Q: The target is the nitrite reductase (NADH) small subunit/3-phenylpropionate/trans-cinnamate dioxygenase ferredoxin subunit from Sphingobacterium.

Target sequence: MEWHKVPVKIDESRNYVKALHVAGKKLCLISENGVISVTSSRCPHAGADLTKGWCEGGKLICPFHRHRFNIETGAGDEQQHNYIRVYPLKKENGDYYIGIDKSLWNKIFG

Starting nanobody, numbered sequentially along the chain: QVQLVESGGGSVQPGESLRLSCQASGRFSSIIFMAWYRQAPGKQRELVARIFDNGIIEYGDSAWGRFTISRDNTRNTVYLQMTSLNVEDTAVYYCNGIFTDIEDDETNYQYWGRGTQVTVSS

In silico complex, binder last:
Amino acid sequence: MEWHKVPVKIDESRNYVKALHVAGKKLCLISENGVISVTSSRCPHAGADLTKGWCEGGKLICPFHRHRFNIETGAGDEQQHNYIRVYPLKKENGDYYIGIDKSLWNKIFG
Amino acid sequence: QVQLVESGGGSVQPGESLRLSCQASGRFSSIIFMAWYRQAPGKQRELVARIFDNGIIEYGDSAWGRFTISRDNTRNTVYLQMTSLNVEDTAVYYCNGIFTDIEDDETNYQYWGRGTQVTVSS
């Protein structure tokens, strides 16, 4: 697990979905009612750009097919049978850090 | 920042019609969608209708066949035409929208209006 400083100031007081570029990845940054989440940016069903979606009731909504994903767990609604990745996030001294694994091998078998 | 201002609410009798308006003002680069939600006393806020920038429309269950959302592209205004109103339509109606930030085209902010009361009573 490598920790990378989120390169933007996160505004916890507003609701938004934003593209987040960190560690050579395009990720999805979500702020909803004080909950901050960072997820993968591609919808697993059709490849839509989740950074152009919105959040409602704790769920990230895909803009093309309205798939819904829990912003804390990444789980899709039950009938979707899918999920998105939610990245580990920590706050230190007013800055946010995102946890990125070195490889999928470590995540699957480690 | 963006402001959403609703108008057109009021009291009507069952079977009557009402037209709500919501005008977006402020600084933004584009609109992802604008929408109407409603919340009756003791109930959860629910989607009534949503219109996307590309003209696609989604209706909530409560709106089928009775309500029409439309947009004036030149005025950043959406309308909700409500017909055949009944007592169950009594609620506060909220304008909602997602707008791309004027200075950062990769950030999409959510905004809500303060709401307009619709009351249907005999």
């Amino acid at each position: 697990m490598e920790w990378h400083k989120v390169p933007v100031k996160i505004d916890e007081s507003r609701n938004y979905v934003k593209a987040l570029h960190v560690a050579g990845k395009k990720l999805c940054l979500i702020s909803e009612n004080g909950v901050i989440s960072v997820t993968s940016s591609r919808c697993p069903h059709a490849g839509a750009d989740l950074t152009k979606g919105w959040c409602e009731g704790g769920k990230l909504i895909c803009p093309f097919h309205r798939h819904r994903f829990n912003i804390e767990t990444g789980a899709g609604d039950e009938q979707q049978h899918n999920y998105i990745r939610v990245y580990p996030l920590k706050k230190e001294n007013g800055d946010y850090y995102i946890g990125i694994d070195k490889s999928l091998w470590n995540k699957i078998f480690g | 920042q963006v402001q959403l201002v609703e108008s057109g609410g009021g009291s009507v009798q069952p079977g009557e019609s009402l037209r709500l308006s919501c005008q977006a003002s402020g600084r933004f680069s584009s609109i992802i969608f604008m929408a109407w939600y409603r919340q009756a006393p003791g109930k959860q806020r629910e989607l009534v209708a949503r219109i996307f920038d590309n003209g696609i429309i989604e209706y909530g269950d409560s709106a089928w066949g009775r309500f029409t959302i439309s947009r004036d592209n030149t005025r950043n205004t959406v309308y909700l035409q409500m017909t055949s109103l009944n007592v169950e339509d009594t609620a506060v109606y909220y304008c909602n929208g997602i707008f791309t930030d004027i200075e950062d085209d990769e950030t999409n902010y959510q905004y809500w209006g303060r709401g307009t009361q619709v009351t249907v009573s005999s």

A: All structures and effects on binding here are computed, not measured.

Q: Assume E106D is introduced into the nanobody. Is binding predicted to drop?

A: Yes, it's predicted to drop. In CDR3, Glu106 hydrogen-bonds to the target's His21, and meets the target's Ala19 through packing and a backbone hydrogen bond. Aspartate keeps the charge and the Ala19 contacts but loses His21, probably because it is one carbon shorter. Elsewhere, the binder's Glu58 stops packing against the target's Arg66. The starting design remains the current lead.

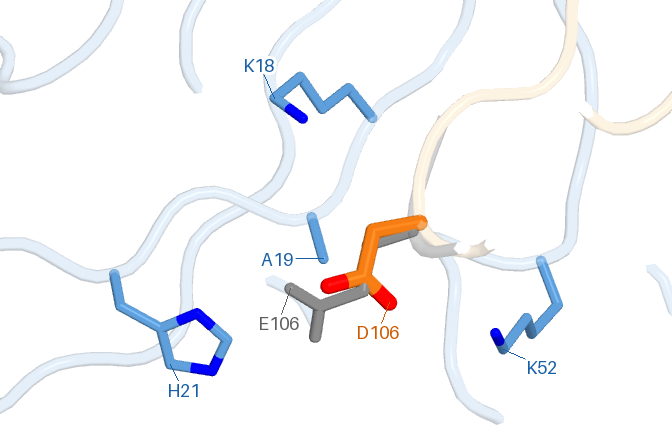
E106D, with the old side chain in gray, the new one in orange, and target Lys18, Ala19, His21 and Lys52 in blue. The close-ups each come from a single predicted structure, whose polar contacts are dashed; some don't hold up in repeat predictions, and the text doesn't count them.

Q: Does E58Y compromise binding relative to the current lead?

A: No, it's predicted to roughly match it. Glu58, in CDR2, lies against the target's Arg66 and forms a salt bridge with it, whereas tyrosine only grazes that arginine. The bridge therefore seems to add little. The mutation isn't kept.

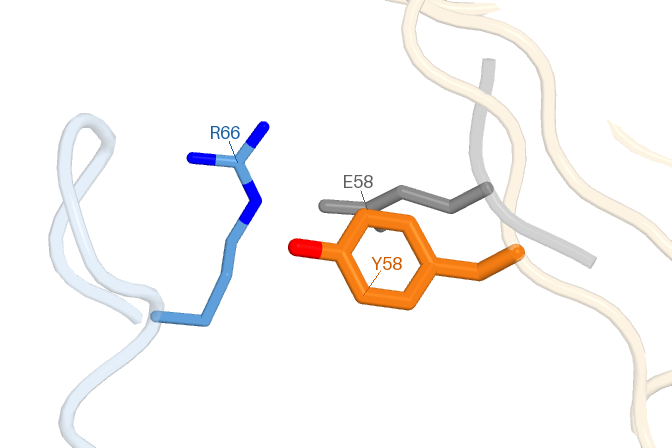
E58Y beside target Arg66.

Q: In which direction does I98E/Y109W push binding?

A: Sharply downward, by prediction. In CDR3, Ile98 rests on the target's Trp54, and Tyr109 on its Arg14 and Tyr16. The mutant can't be placed reliably, so its contacts are unknown. A charge beside the tryptophan could be costly, as could a bulkier ring at 109.

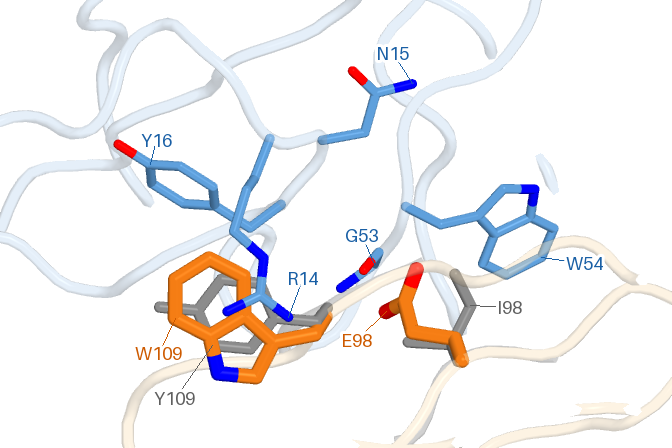
I98E/Y109W with target Arg14, Tyr16 and Trp54.

Q: Suppose I56R is made. Is binding expected to fall?

A: No, it's expected to rise. The binder's Ile56, in CDR2, has no lasting contact with the target. Arginine there comes close to the target's Arg66, and since like charges should repel, the contacts don't explain the gain. This mutant becomes the current lead.

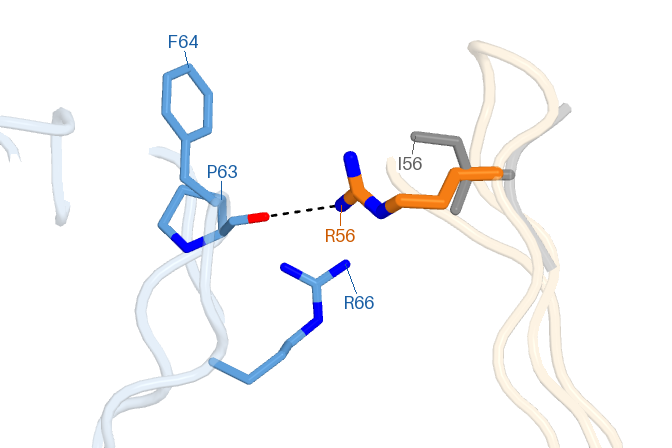
I56R with target Pro63, Phe64 and Arg66.

Q: Does D104K/N108G weaken binding compared with that lead?

A: Yes, the predicted loss is large, and no dependable bound structure emerges. In CDR3, Asp104 forms a salt bridge with the target's Lys18, while Asn108 hydrogen-bonds to the target's backbone at Val17 and Thr51. Lysine reverses the charge, and glycine may loosen a stretch that pairs with a target strand. Either could be responsible.

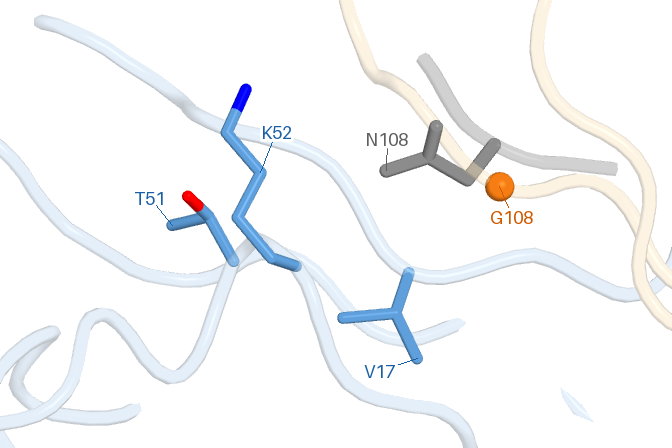
N108G with target Val17, Thr51 and Lys52.

Q: Which way does E106Q move binding?

A: Downward, in the prediction. Glutamine preserves the backbone bond and packing with the target's Ala19, but neither hydrogen-bonds to its His21 nor lies against it. Since glutamine is as long as glutamate and aspartate also loses His21, that contact seems to need both reach and charge.

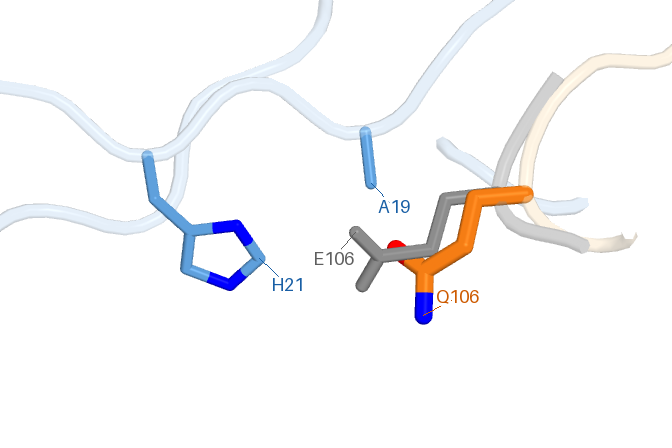
E106Q with target Ala19 and His21.

Q: Assume F52G/Y109F is introduced. Is binding predicted to drop?

A: Yes, a drop is predicted. Phe52, in CDR2, lies against the target's Trp54 and Arg66, and glycine gives up both contacts. The binder's Arg50 also ends up near the like-charged Arg66. Phe109 still sits against the target's Arg14 and Tyr16. The missing ring at 52 is a plausible cause, but its effect can't be separated from that of the lost hydroxyl.

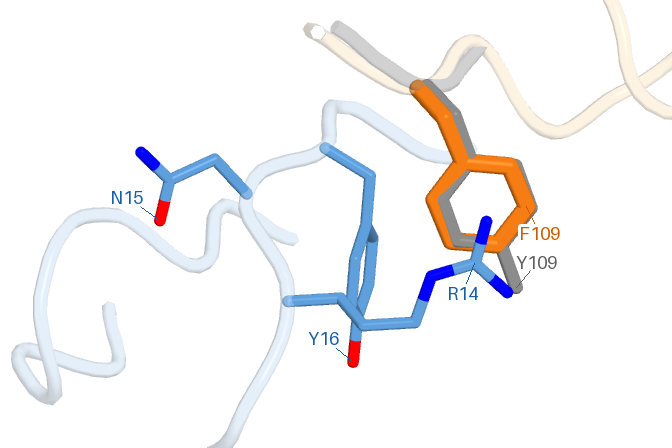
Y109F with target Arg14, Asn15 and Tyr16.

Q: Does E106K/T107Y compromise binding?

A: Yes, severely, as modelled. Lys106 loses all of glutamate's contacts with the target's Ala19 and His21, including the backbone bond. Next door, Tyr107 meets the target's Tyr16 and Lys18 as threonine does, but lacks its hydrogen bond to Lys18. Together they may loosen this part of CDR3.

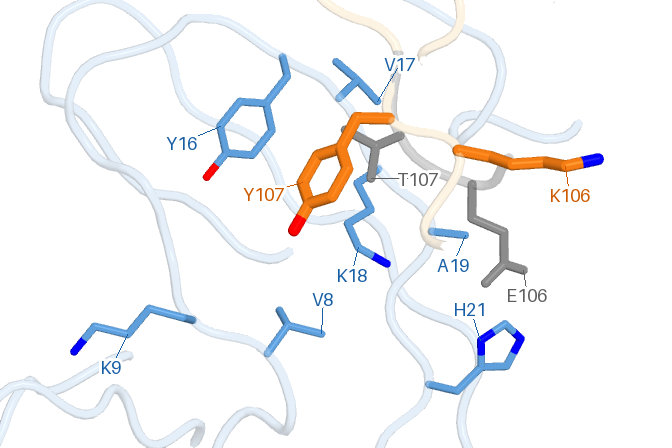
E106K/T107Y with target Tyr16, Lys18, Ala19 and His21.

Q: In which direction does E106D/N108R push binding?

A: Upward, by prediction. Asp106 leaves the target's Ala19 and His21 and only brushes its Val17 and Lys18. Arg108 keeps the backbone bond to Val17, loses asparagine's bond to the target's Thr51, and lies along its Lys52 despite their like charges. Elsewhere, the binder's Phe52 comes off the target's Arg66, and the binder's Arg50 draws near it.

Because E106D alone is unfavorable in the starting design, the long arginine's packing may supply the gain, though N108R isn't seen on its own. Both mutations join I56R in the current lead.

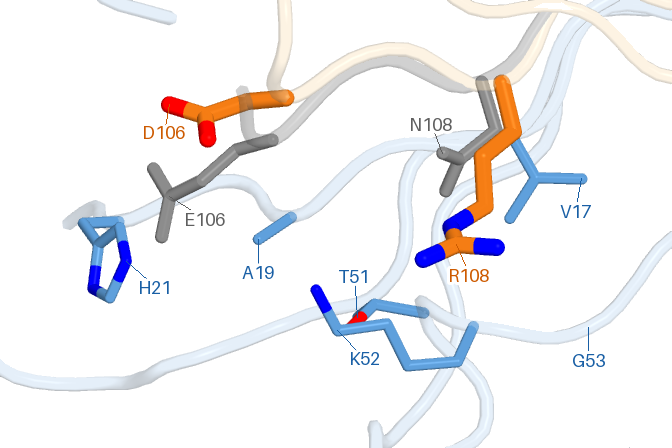
E106D/N108R with target Val17, Ala19, His21, Thr51 and Lys52.

Q: Suppose I32L/Q110S is added. Is binding expected to fall?

A: No, it's expected to stay about level. In CDR1, Ile32 has no stable contact, and leucine just skims the target's Lys52 and Trp54. In CDR3, Ser110 loses glutamine's hydrogen bond to the target's Cys55 backbone, but keeps the backbone pairing with its Asn15 and packs against that residue. The backbone may matter more than the side chain here. Neither mutation is carried forward.

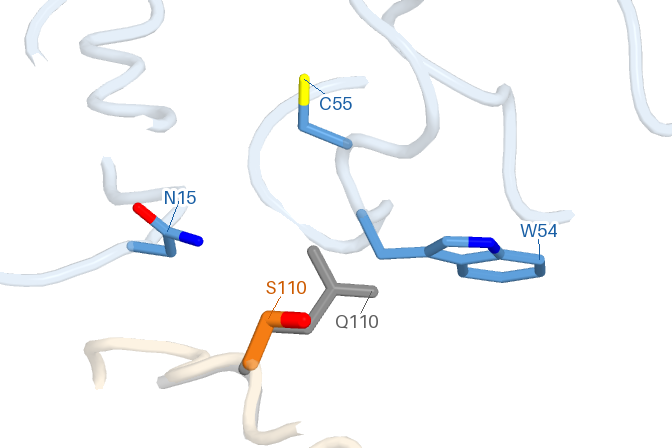
Q110S with target Asn15, Trp54 and Cys55.

Q: Does D106P/Y109L weaken binding relative to the current lead?

A: Yes, it's predicted to be far weaker. Proline gives up Asp106's faint contact with the target's Val17 and Lys18, while Leu109 still meets the target's Arg14 and Tyr16. Such small contact changes don't account for the loss. Proline may distort the loop, or leucine may be a poor substitute for a flat ring.

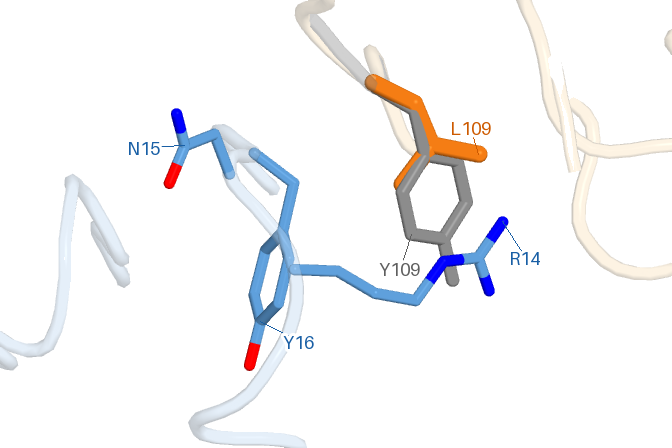
Y109L with target Arg14, Asn15 and Tyr16.

Q: Which way does D104N/Y111F move binding?

A: Downward, as computed. Asp104 is only marginally in touch with the target's Lys18 in this lead, as is asparagine. Tyr111, in CDR3, hydrogen-bonds to the target's Arg14, whereas phenylalanine, lacking the hydroxyl, hardly reaches it. That bond is a likely factor, though the charge removed at 104 could also count.

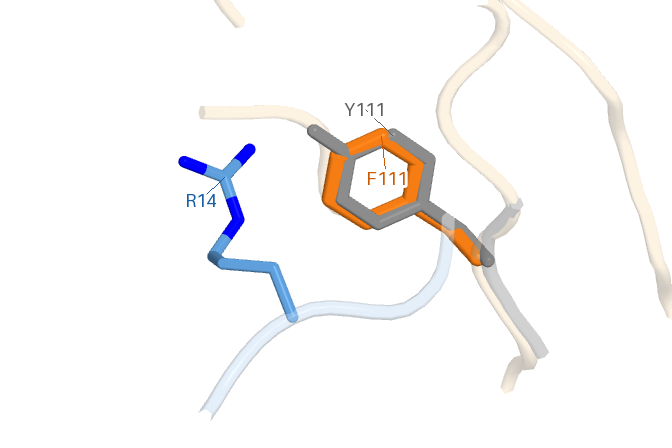
Y111F beside target Arg14.

Q: Assume I98V is introduced. Is binding predicted to drop?

A: No, it's predicted to hold about steady. Valine is one carbon smaller and keeps only a light touch on the target's Trp54, so close packing here seems dispensable, at least with a side chain that is still hydrophobic. The current lead keeps Ile98.

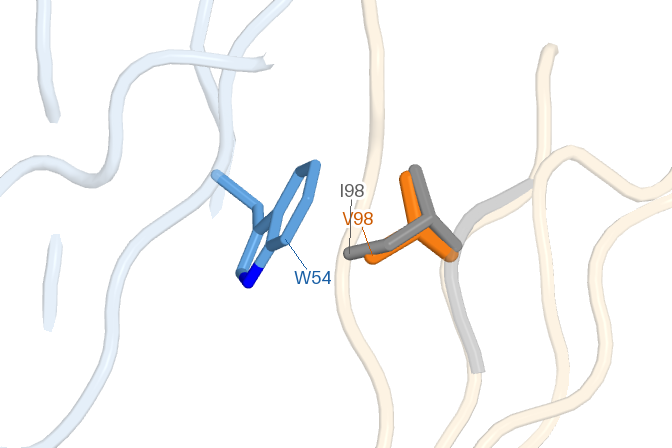
I98V beside target Trp54.

Q: Does R50I compromise binding?

A: Yes, predicted binding falls steeply. Arg50, in CDR2, lies against the target's Trp54 and near its Arg66, and isoleucine scarcely reaches either. Arginine's long chain and flat, charged tip suit a tryptophan ring, which probably outweighs any repulsion from Arg66. The target's Glu56 gains a salt bridge from the binder's Arg45 and packing from the binder's Trp112, but these don't compensate.

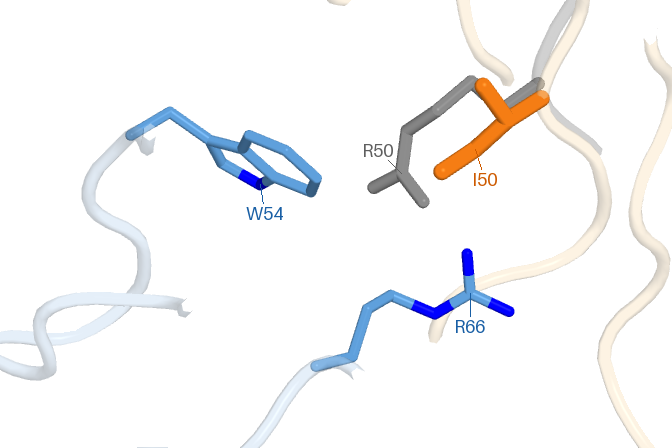
R50I with target Trp54 and Arg66.

Q: In which direction does Y109H push binding?

A: Downward, in the prediction. Histidine retains tyrosine's contacts with the target's Arg14 and Tyr16 and even adds a hydrogen bond to Arg14. As this is a lone mutation, it suggests that tyrosine's larger ring is worth more here than the extra bond.

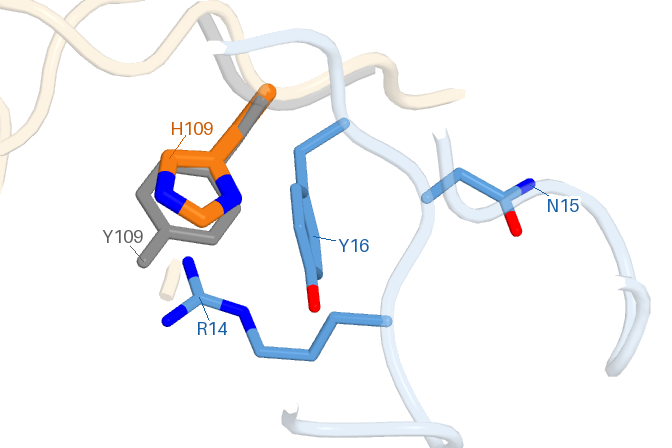
Y109H with target Arg14, Asn15 and Tyr16.

Q: Suppose F33W/R108P is made. Is binding expected to fall?

A: Yes, a large fall is expected, and the mutant has no trustworthy placement. Phe33, in CDR1, rests on the target's Trp54, where tryptophan might be too bulky. Proline at 108 lacks both a backbone NH and a long side chain, so it could upset arginine's pairing with the target's Val17 and packing against its Lys52. The two effects can't be told apart.

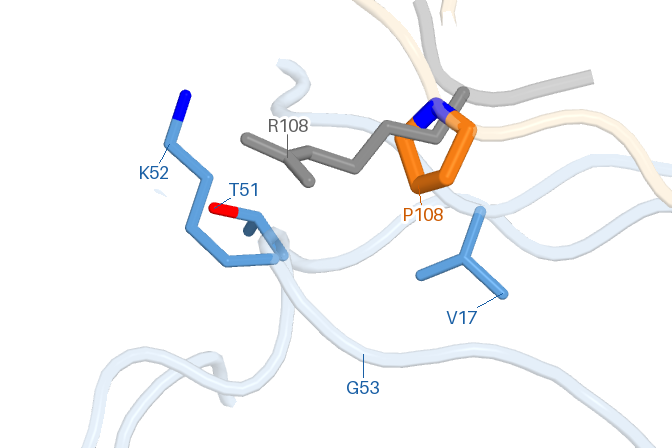
R108P with target Val17, Thr51 and Lys52.

Q: Does D101E/R108N weaken binding relative to the current lead?

A: Yes, greatly, by prediction. In CDR3, Asp101 only grazes the target's Arg14, and the longer glutamate makes a salt bridge with it. Asn108 keeps the backbone bond to the target's Val17 but loses the packing against its Lys52. This fits the idea that Arg108 matters, although Glu101 could carry a cost despite its bridge.

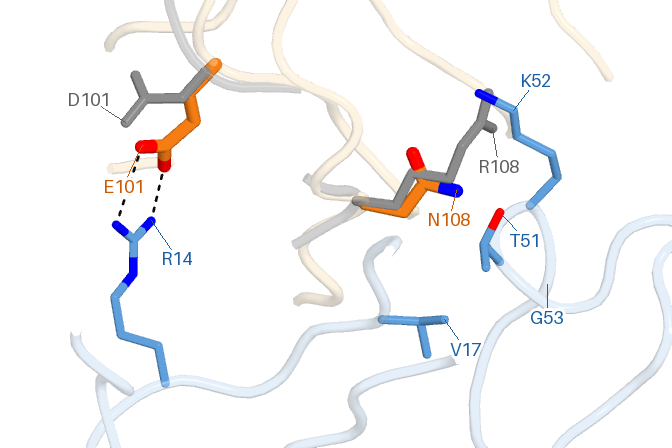
D101E/R108N with target Arg14, Val17 and Lys52.

Q: Which way does R50D/Y109N move binding?

A: Far downward, as modelled, with no reliable bound arrangement. Aspartate might look like a better neighbor for the target's Arg66, but it replaces the arginine lying on the target's Trp54. Asn109 meanwhile removes the ring that meets the target's Arg14 and Tyr16. Short polar side chains probably can't cover these surfaces.

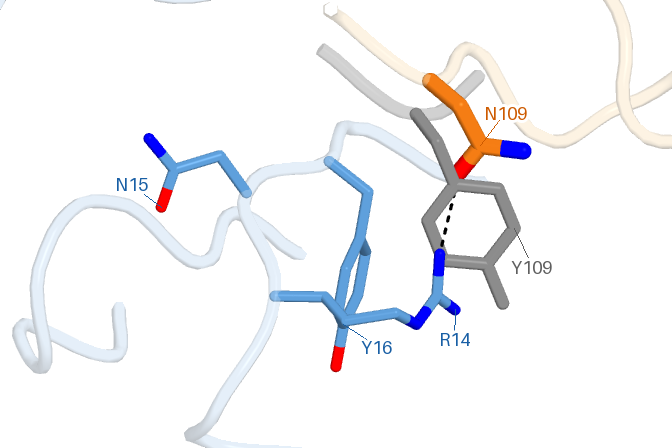
Y109N, from R50D/Y109N, with target Arg14, Asn15 and Tyr16.

Q: Assume R50N/Y109N is introduced instead. Is binding predicted to drop?

A: Yes, it's predicted to drop heavily, and the placement is again uncertain. With neutral asparagine at 50, a negative charge can't be the whole explanation. Both mutants remove the side chains that lie on the target's Trp54 and on its Arg14 and Tyr16, in keeping with the separate losses from R50I and Y109H.

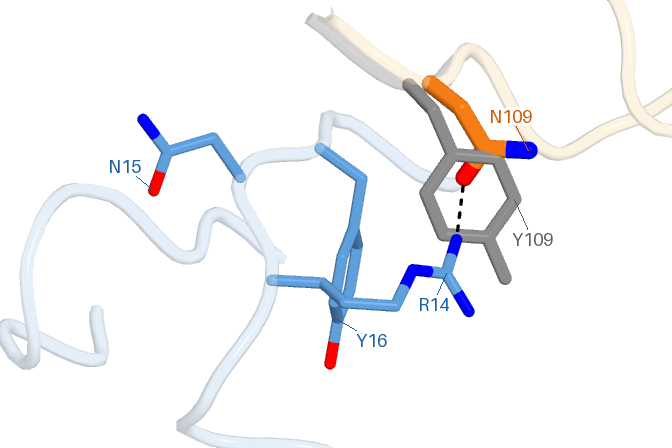
Y109N, from R50N/Y109N, with target Arg14, Asn15 and Tyr16.

Q: Which design is best overall?

A: The I56R/E106D/N108R mutant, which is predicted to bind far better than the starting design and has a confidently modelled interface.

Its sequence: QVQLVESGGGSVQPGESLRLSCQASGRFSSIIFMAWYRQAPGKQRELVARIFDNGRIEYGDSAWGRFTISRDNTRNTVYLQMTSLNVEDTAVYYCNGIFTDIEDDDTRYQYWGRGTQVTVSS

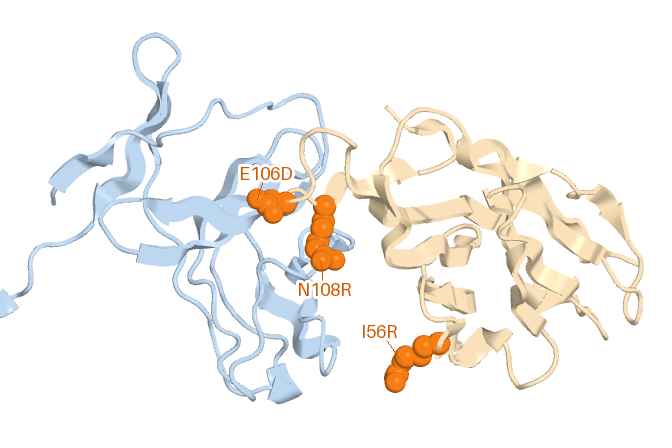
The final complex, with the target in pale blue, the binder in pale orange, and the I56R/E106D/N108R side chains as orange spheres.

Q: What does this target want from a binder?

A: The predictions favor two patches. In one, the binder's Phe33, Arg50, Phe52 and Ile98 surround the target's Trp54 with rings and long or hydrophobic side chains. Arginine is strongly preferred to isoleucine at 50, while 98 tolerates valine. Nearby, the binder's Arg56 is favored for unclear reasons, and the salt bridge from its Glu58 appears optional.

In the other, CDR3 pairs its backbone at 108 and 110 with the target's Val17 and Asn15. The favored design sets Thr107 against the target's Tyr16 and Lys18, a long arginine at 108 along the target's Lys52, a tyrosine ring at 109 on the target's Arg14 and Tyr16, and a hydrogen-bonding tyrosine at 111 by that same Arg14. Position 106 prefers glutamate while 108 is asparagine, but accepts aspartate alongside Arg108.

The predictions argue against smaller side chains at 50 and 109. On the less direct evidence of double mutants, they also disfavor glycine at 52, a charge at 98, lysine or proline at 106, and glycine or proline at 108. Charge matching alone is a poor guide, since the best predicted design places arginines beside positive target residues.